# Fitting antibody loops to a NusA-like factor

Burying a hydrocarbon side chain is usually favorable, whereas burying a charge costs hydration that a partner must repay. A site that intermingles the two poses both problems at once. Such a site occurs on the NusA-like transcription termination signal-binding factor from Candidatus Diapherotrites, the target of this antibody Fv.

Target sequence: MKLDQSQIQLMNGLDKIANVMPRDCFVGDNSVVFLVHEEHMKKAIGKNGATIEKISKTLNKRVELFEYTKEPEKFFEKAFYRAKIEKVEIRETKNGKIALISADNTNKRIMLQNMGRLKKIKQLAKRNYEIGEVRIR

Starting Fv: VH: EVQLLESGGGLVQPGGSLRLSCAASGFSSYYYEESWVRQAPGKGLEWVSAINQEDGEIYYADSVKGRFTISRDNSKNTLYLQMNSLRDEDTAVYYCAKESTHEYIPPREDWGQGTLVTVSS VL: DIQMTQSPSSLSASVGDRVTITCQASQDVQKNLNWYQQRPGKAPKLLIFEATKLLTGVPSRFSGSGSGTDFTFTISSLQPEDIATYYCQQDVLYPWTFGQGTKLEIK

Predicted starting complex, target first:
Amino acid sequence: MKLDQSQIQLMNGLDKIANVMPRDCFVGDNSVVFLVHEEHMKKAIGKNGATIEKISKTLNKRVELFEYTKEPEKFFEKAFYRAKIEKVEIRETKNGKIALISADNTNKRIMLQNMGRLKKIKQLAKRNYEIGEVRIR
Amino acid sequence: EVQLLESGGGLVQPGGSLRLSCAASGFSSYYYEESWVRQAPGKGLEWVSAINQEDGEIYYADSVKGRFTISRDNSKNTLYLQMNSLRDEDTAVYYCAKESTHEYIPPREDWGQGTLVTVSS
Amino acid sequence: DIQMTQSPSSLSASVGDRVTITCQASQDVQKNLNWYQQRPGKAPKLLIFEATKLLTGVPSRFSGSGSGTDFTFTISSLQPEDIATYYCQQDVLYPWTFGQGTKLEIK
Repeated sequence: MKLDQSQIQLMNGLDKIANVMPRDCFVGDNSVVFLVHEEHMKKAIGKNGATIEKISKTLNKRVELFEYTKEPEKFFEKAFYRAKIEKVEIRETKNGKIALISADNTNKRIMLQNMGRLKKIKQLAKRNYEIGEVRIR
Repeated sequence: EVQLLESGGGLVQPGGSLRLSCAASGFSSYYYEESWVRQAPGKGLEWVSAINQEDGEIYYADSVKGRFTISRDNSKNTLYLQMNSLRDEDTAVYYCAKESTHEYIPPREDWGQGTLVTVSS
Repeated sequence: DIQMTQSPSSLSASVGDRVTITCQASQDVQKNLNWYQQRPGKAPKLLIFEATKLLTGVPSRFSGSGSGTDFTFTISSLQPEDIATYYCQQDVLYPWTFGQGTKLEIK
């Protein structure tokens, strides 16, 4: 995965404040997104959110943390934490990997109503798991 | 620690317009959702509109969609509700509220004391 | 929209009584269910979030239980200051919706 200079500066900033080196980061429309290894999530957040609030104030932007896992299935389950997912299936196709996420109608609406978060999840999945398409069915 | 003060209510004829303001004092957190909730006299609470801070998306109750517009001025730390084409059923006390929406930040909720809007012929 | 139905609509009880209010959602809201207290003439006050968790500073006589579609709010020993209207509210899907309220009075 290639990182540009602005991403490296943001990652170093998180490391300086939280003593956590993120796996990935990017700037969204209204936030900075960090992908953090699962064992470091509590450290990046801090007690009662103190660390993540400090990072947000320093960057003058909302900071969103996503948890990296070895298995992409677990990544999606954690990324869509408000929804009960029935199944995550990663399928190989001619055009790359596709994630198929199954849930009942209420939970599909939960995942789809926050389009900004969904966009960030798709971007992280592409960059970190080589998953080019996410389908919620 | 956050104080919310609504203003702009009053008496208006059906079809008229009003703009409500909610000025916040104290601090502003990046992890709060801002909303309007109303209560008709002698009735229950009805959520009206909100701005989701995660992506800036705006949501409306069906009863006000197309007539009301929520907005905010970050420089004044003020939330607005522009109410057009007012109807008798819009008569209510209007509250503004801020609610913590992040799973790892302790829950907090702050409400203003409300401002009365009366729509009457 | 998710409809929230509270029962009963009103309730009269004595100081010291155990009070129970129920709330039913028209769809699965998981644990995304809040309970509010509104004293006469005052703004609503959040008591319970995530169905069961008390907000800091809320007396321990208040409790909530349930998940999915069926929820219960309990006051273990009613106090005079608990005179209020109580609302459940789901915050899982927009629009957020409230129950119609339960007016609690002291005999």

The structures and effects described here are predictions from models, untested by experiment. Numbering is sequential along each chain. Antibody residues are labelled heavy-chain or light-chain; all others belong to the target. Each mutant is made from the running best, initially the starting Fv, and compared with it.

## The heavy-chain loops

The first mutant has phenylalanine in place of heavy-chain Tyr31 (CDR-H1) and arginine in place of light-chain Asp28, which lies near Asp104. The tyrosine packs against Ile52, Glu53, Ser56 and Arg62 and hydrogen-bonds to Ser56 and the Val63 backbone. The pair is predicted to be neutral and is not kept. Phenylalanine preserves the packing without those bonds, while arginine grazes Thr106. Either the hydroxyl matters little or the effects cancel.

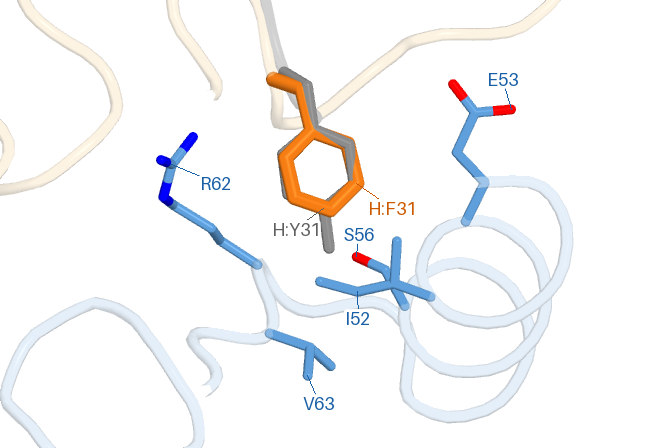
Phenylalanine in place of heavy-chain Tyr31 beside Ile52, Ser56 and Val63, with old side chains gray, new ones orange and target residues blue. Dashes in these pictures mark polar contacts in a single prediction; the text follows the consensus of the predictions, so the two can differ.

Next come serine in place of heavy-chain Asn52, which brushes Asn114, and proline in place of heavy-chain Glu103 (CDR-H3), which rests on Tyr81. This mutant is predicted to improve binding and becomes the running best. Serine makes no steady contact. Proline still packs on Tyr81, perhaps stiffening the loop while sparing it a partly buried charge.

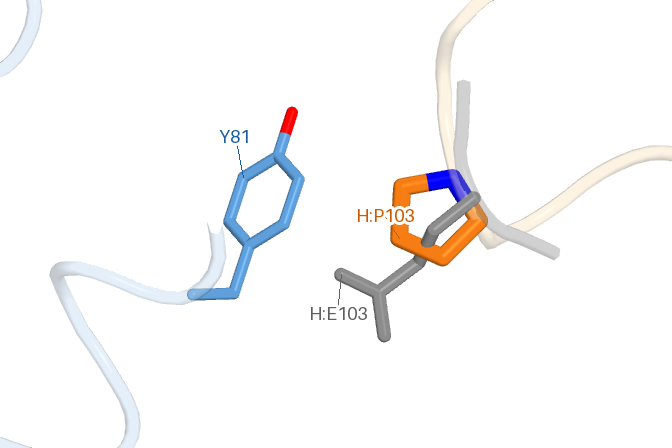
Proline in place of heavy-chain Glu103, with Tyr81.

Three heavy-chain substitutions follow: threonine in place of Ser28, glutamate in place of Gln53 and alanine in place of Glu54. The original residues respectively graze Lys57, bond through the backbone to Asn30, and pack on Arg62 while bonding to Tyr81 and Asn114. The combination is predicted to be deleterious. Glutamate takes over a bond to Tyr81, but the Fv shifts and heavy-chain Tyr30 loses Asn60, a possible cause.

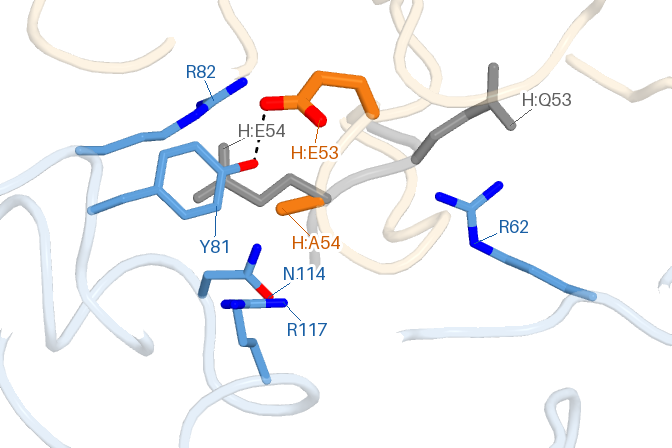
Alanine in place of heavy-chain Glu54 and glutamate in place of heavy-chain Gln53 near Arg62, Tyr81 and Asn114, with the old binder superimposed on the new pose.

Heavy-chain Tyr30 lies across Ser56, Asn60, Lys61 and Arg62. Glutamate in its place is combined with asparagine in place of heavy-chain Gly56, beside Asn30, and threonine in place of light-chain Gln30, which bonds to Asn107. The mutant is predicted to impair binding severely. Glutamate finds no steady partner, and heavy-chain Tyr31 loses Ile52 and Glu53. Nearby positive charges apparently cannot compensate for a missing ring.

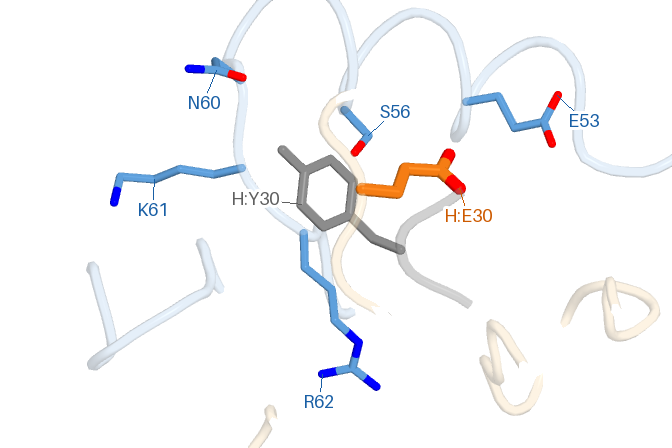
Glutamate in place of heavy-chain Tyr30, with Ser56, Asn60, Lys61 and Arg62.

## The third loops and their neighbors

Threonine in place of heavy-chain Ile105, which packs on Glu53, accompanies phenylalanine in place of light-chain Tyr94 (CDR-L3), which packs and backbone-bonds to Gln113. Together they are predicted to impair binding. Phenylalanine keeps both contacts, but threonine only skims Ile52 and the Fv shifts, suggesting that the smaller, polar side chain is responsible.

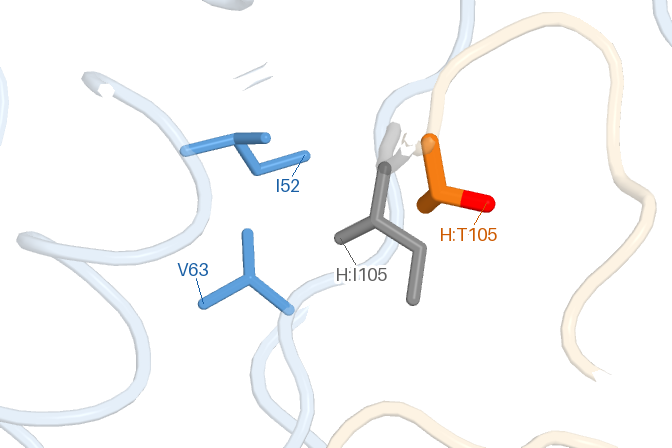
Threonine in place of heavy-chain Ile105 near Ile52 and Val63, with the old binder superimposed on the new pose.

A light-chain mutant carries glutamine in place of Asp28, asparagine in place of Val92 and tryptophan in place of Tyr94. The originals face target Asp104, Ile110 and Gln113, respectively. It is predicted to be deleterious. Tryptophan retains Gln113, but asparagine gives up Ile110 for a backbone bond to Arg82, probably a poor exchange for hydrophobic packing.

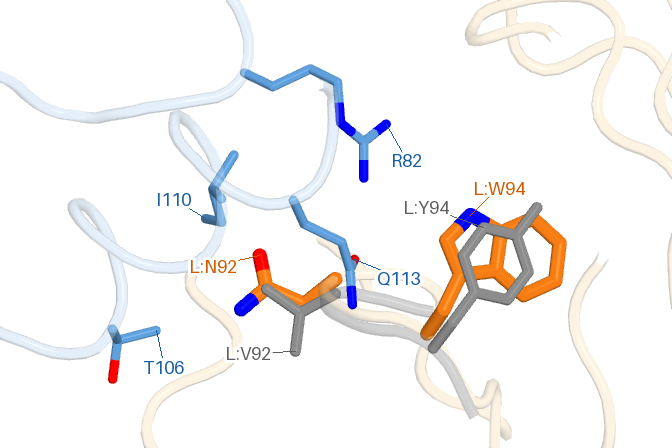
Asparagine in place of light-chain Val92 and tryptophan in place of light-chain Tyr94, with Arg82, Ile110 and Gln113.

Heavy-chain Tyr104 covers Ile45, Ile52 and Leu65 and bonds to the Gly49 and Leu65 backbones. Histidine in its place, with aspartate in place of heavy-chain Gly56 near Asn30, is predicted to impair binding. The Fv shifts, aspartate finds no partner, and histidine packs only on Met41 and Ile45. The smaller, more polar ring may cover this hydrophobic patch poorly.

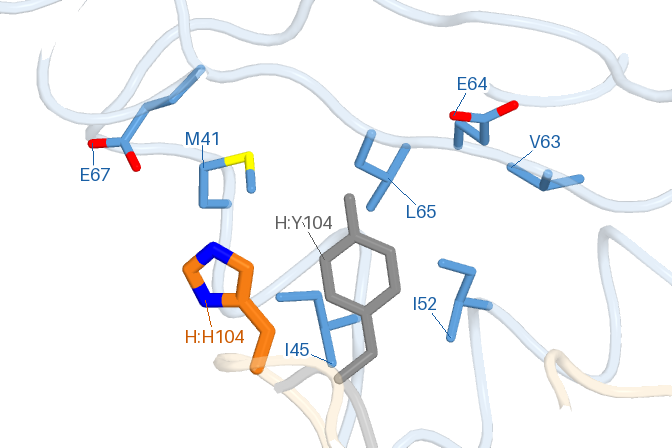
Histidine in place of heavy-chain Tyr104, with Met41, Ile45, Ile52 and Leu65.

Another heavy-chain mutant has histidine in place of Phe27, tyrosine in place of Ser28 and asparagine in place of Asp55. The first two originals graze target Glu53 and Lys57; the third packs on Asn114. This set is predicted to be deleterious. Histidine bonds to Ser56 and asparagine meets Gly116, yet heavy-chain Tyr30 loses Asn60 as the Fv moves. No single cause stands out.

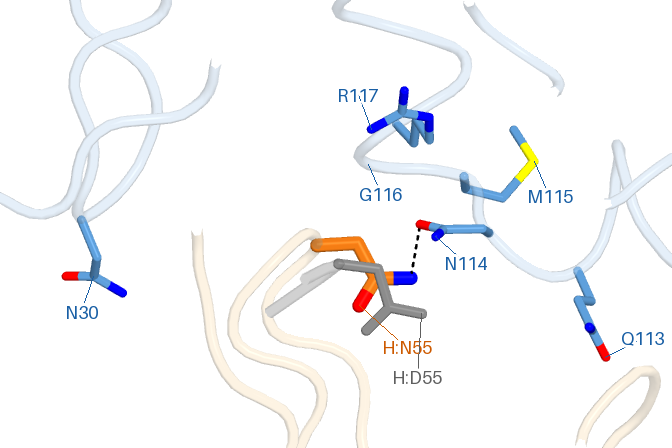
Asparagine in place of heavy-chain Asp55, with Asn114, Met115 and Gly116.

Aspartate in place of heavy-chain His102, which bonds to Arg62, is paired with asparagine in place of heavy-chain Tyr104 on the hydrophobic patch. The result is predicted to impair binding. Aspartate forms a salt bridge with Arg62, but asparagine retains only Ile45. As with histidine, lost coverage seems the likeliest explanation.

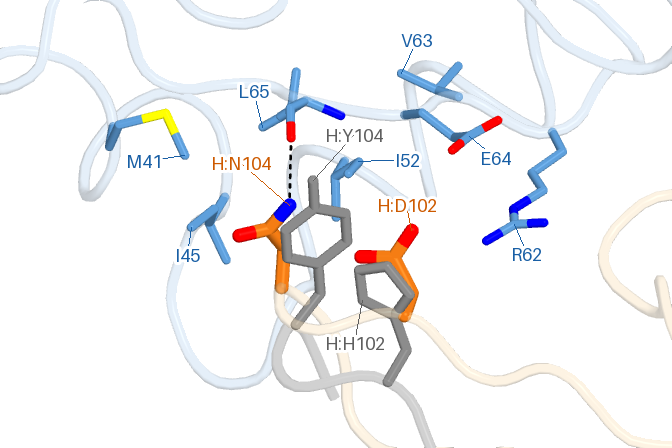
Aspartate in place of heavy-chain His102 and asparagine in place of heavy-chain Tyr104, with Ile45, Arg62 and Leu65.

## The charged surface around Arg62 and Arg82

Alanine in place of heavy-chain Glu54, which contacts Arg62, Tyr81 and Asn114, now accompanies isoleucine in place of light-chain Val29 and tyrosine in place of light-chain Asn32, neither of which steadily touches the target. Predicted to be beneficial, this mutant becomes the running best. Tyrosine packs on Arg82, which gains a salt bridge from light-chain Asp91. Alanine makes only glancing contacts and appeared earlier in an unfavorable mutant, so the ring is the likelier contributor.

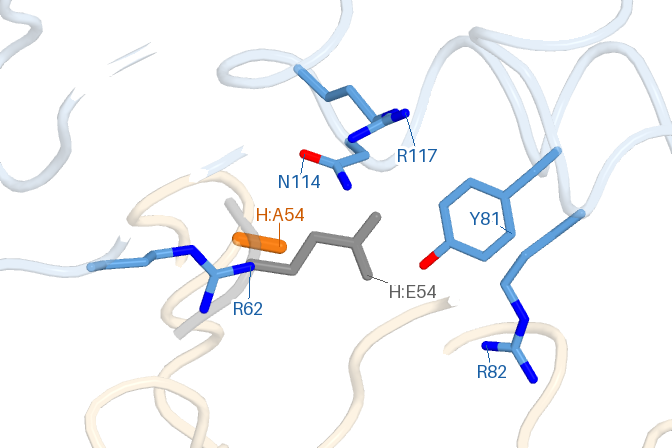
Alanine in place of heavy-chain Glu54, with Arg62, Tyr81 and Asn114.

Heavy-chain Tyr31 now contacts Ser56, Arg62 and Val63. Aspartate in its place comes with valine in place of heavy-chain Glu33 and threonine in place of heavy-chain Ile58, both lacking steady contacts. The trio is predicted to improve binding and is carried forward. Aspartate bridges Arg62 and Lys120, plausibly outweighing repulsion from Glu64, while heavy-chain Tyr30 gains Glu53. The other two positions remain out of contact but could act indirectly.

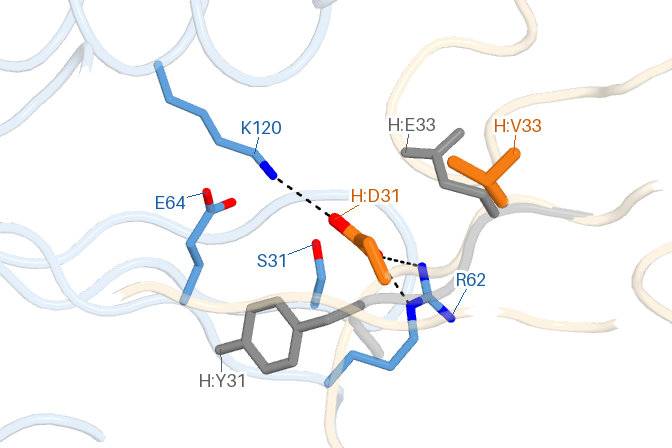
Aspartate in place of heavy-chain Tyr31 and valine in place of heavy-chain Glu33 near Arg62, Glu64 and Lys120, with the old binder superimposed on the new pose.

Glutamate in place of that bridging heavy-chain Asp31 is tested with threonine in place of heavy-chain Ser28, which grazes Ser56 and Arg62, and phenylalanine in place of heavy-chain Ser29, which touches Glu53 and backbone-bonds to Val63. The mutant is predicted to be deleterious. The Val63 bond and both salt bridges disappear, while Glu64 stays close. An extra methylene may misplace the charge.

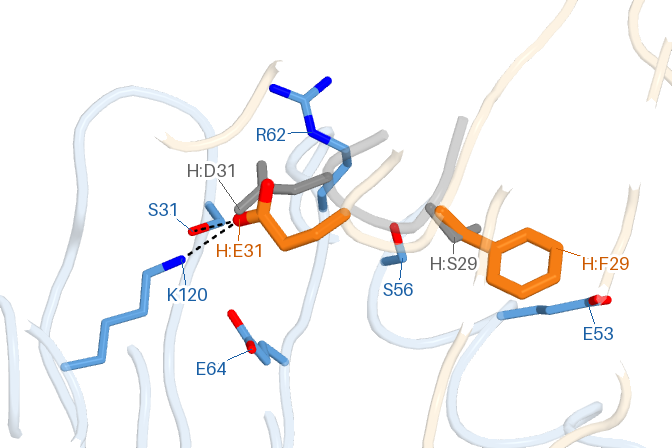
Phenylalanine in place of heavy-chain Ser29 and glutamate in place of heavy-chain Asp31, with Glu53, Arg62, Glu64 and Lys120.

## The strand and the surrounding rim

Heavy-chain Gln53 packs on Arg62, heavy-chain His102 on Glu64 and Leu65, and light-chain Tyr94 on Gln113. Serine, tyrosine and asparagine in their respective places are predicted to impair binding. The new tyrosine adds Ile45 and Val63 contacts, but heavy-chain Ile105 loses Ile45. Both smaller residues keep only backbone bonds, so lost packing may dominate.

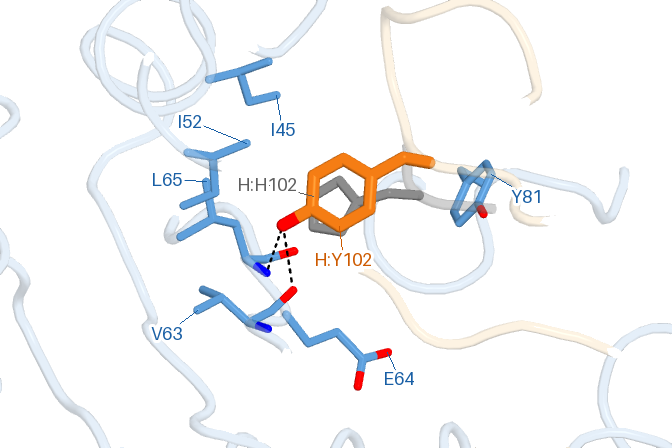
Tyrosine in place of heavy-chain His102, with Ile45, Val63, Glu64 and Leu65.

Three reversions follow: glutamate in place of heavy-chain Ala54, which skims Gly116; glutamate in place of heavy-chain Pro103, on Tyr81; and asparagine in place of light-chain Tyr32, on Arg82. They are predicted to be deleterious despite new salt bridges to Lys120 and Arg117. Heavy-chain Glu54 sits near Glu64 and the packing on Arg82 is gone; either could offset those gains.

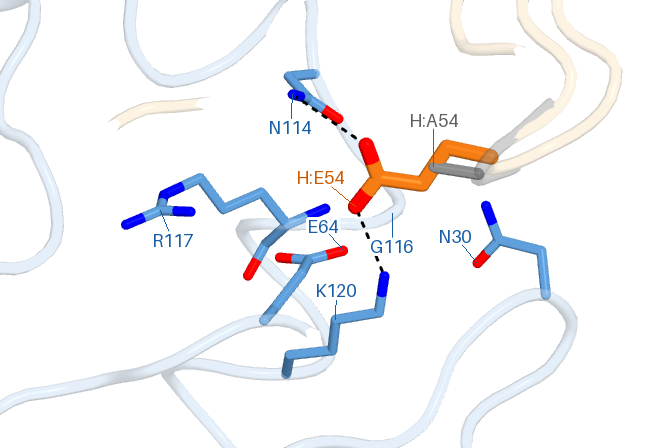
Glutamate in place of heavy-chain Ala54, with Glu64, Arg117 and Lys120.

Heavy-chain Phe27 now covers Ser56, Lys57 and Asn60. Valine in its place joins asparagine in place of both heavy-chain Gln53, on Arg62, and light-chain Tyr32, on Arg82. This mutant is predicted to impair binding. All three positions lose their packing, probably because the shorter side chains cannot reach.

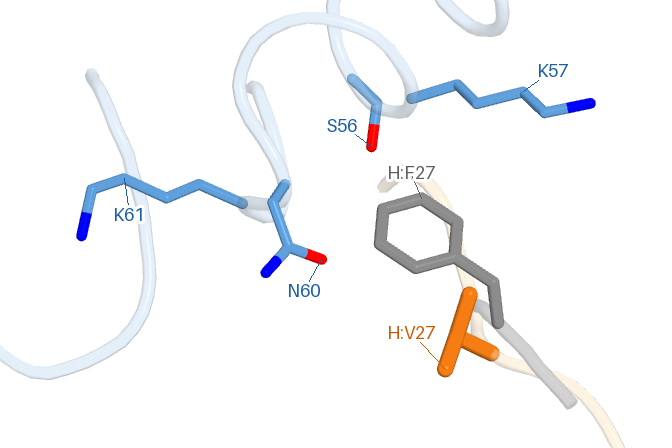
Valine in place of heavy-chain Phe27, with Ser56, Lys57 and Asn60.

Heavy-chain Asp55 bonds to the Met115 and Gly116 backbones, heavy-chain Tyr59 to that of Gln113, and light-chain Tyr32 to that of Arg82. Glutamate, aspartate and tryptophan in their respective places are predicted to be neutral and are not kept. Glutamate trades its bonds for a Lys119 salt bridge, aspartate loses contact, and tryptophan holds Arg82 while adding Tyr81. Gains and losses may balance.

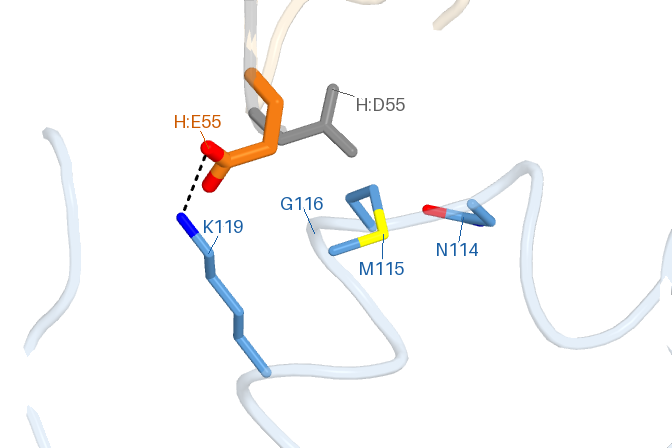
Glutamate in place of heavy-chain Asp55, with Met115, Gly116 and Lys119.

## The assembled interface

The best design carries heavy-chain Asp31, Val33, Ser52, Ala54, Thr58 and Pro103 with light-chain Ile29 and Tyr32. Its interface is modelled confidently, and it is predicted to bind far better than the starting Fv.

Final Fv: VH: EVQLLESGGGLVQPGGSLRLSCAASGFSSYDYVESWVRQAPGKGLEWVSAISQADGETYYADSVKGRFTISRDNSKNTLYLQMNSLRDEDTAVYYCAKESTHPYIPPREDWGQGTLVTVSS VL: DIQMTQSPSSLSASVGDRVTITCQASQDIQKYLNWYQQRPGKAPKLLIFEATKLLTGVPSRFSGSGSGTDFTFTISSLQPEDIATYYCQQDVLYPWTFGQGTKLEIK

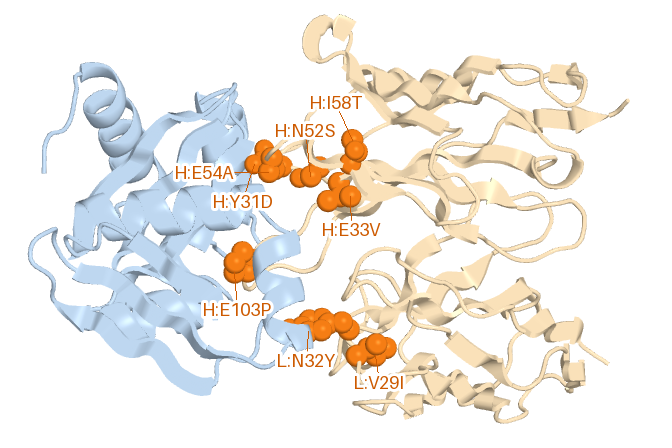
The final complex, with the target pale blue, the binder pale orange and side chains that differ from the start as orange spheres.

Because substitutions came in groups, individual preferences remain inferences. The predictions favor aromatic rings at heavy-chain positions 27 and 30 along the Ile52–Lys57 stretch, at heavy-chain 104 over Met41 and Ile45, and at light-chain 32 against Arg82. They favor nonpolar side chains at heavy-chain 103 on Tyr81, heavy-chain 105 on Ile45 and light-chain 92 on Ile110, with heavy-chain Gln53 and light-chain Tyr94 left intact.

Charge is favored where it fits precisely, as with heavy-chain Asp31 between Arg62 and Lys120 and light-chain Asp91 beside Arg82. The models argue against lengthening heavy-chain Asp31, crowding Glu64 with further acids, or giving up close packing for an additional polar contact.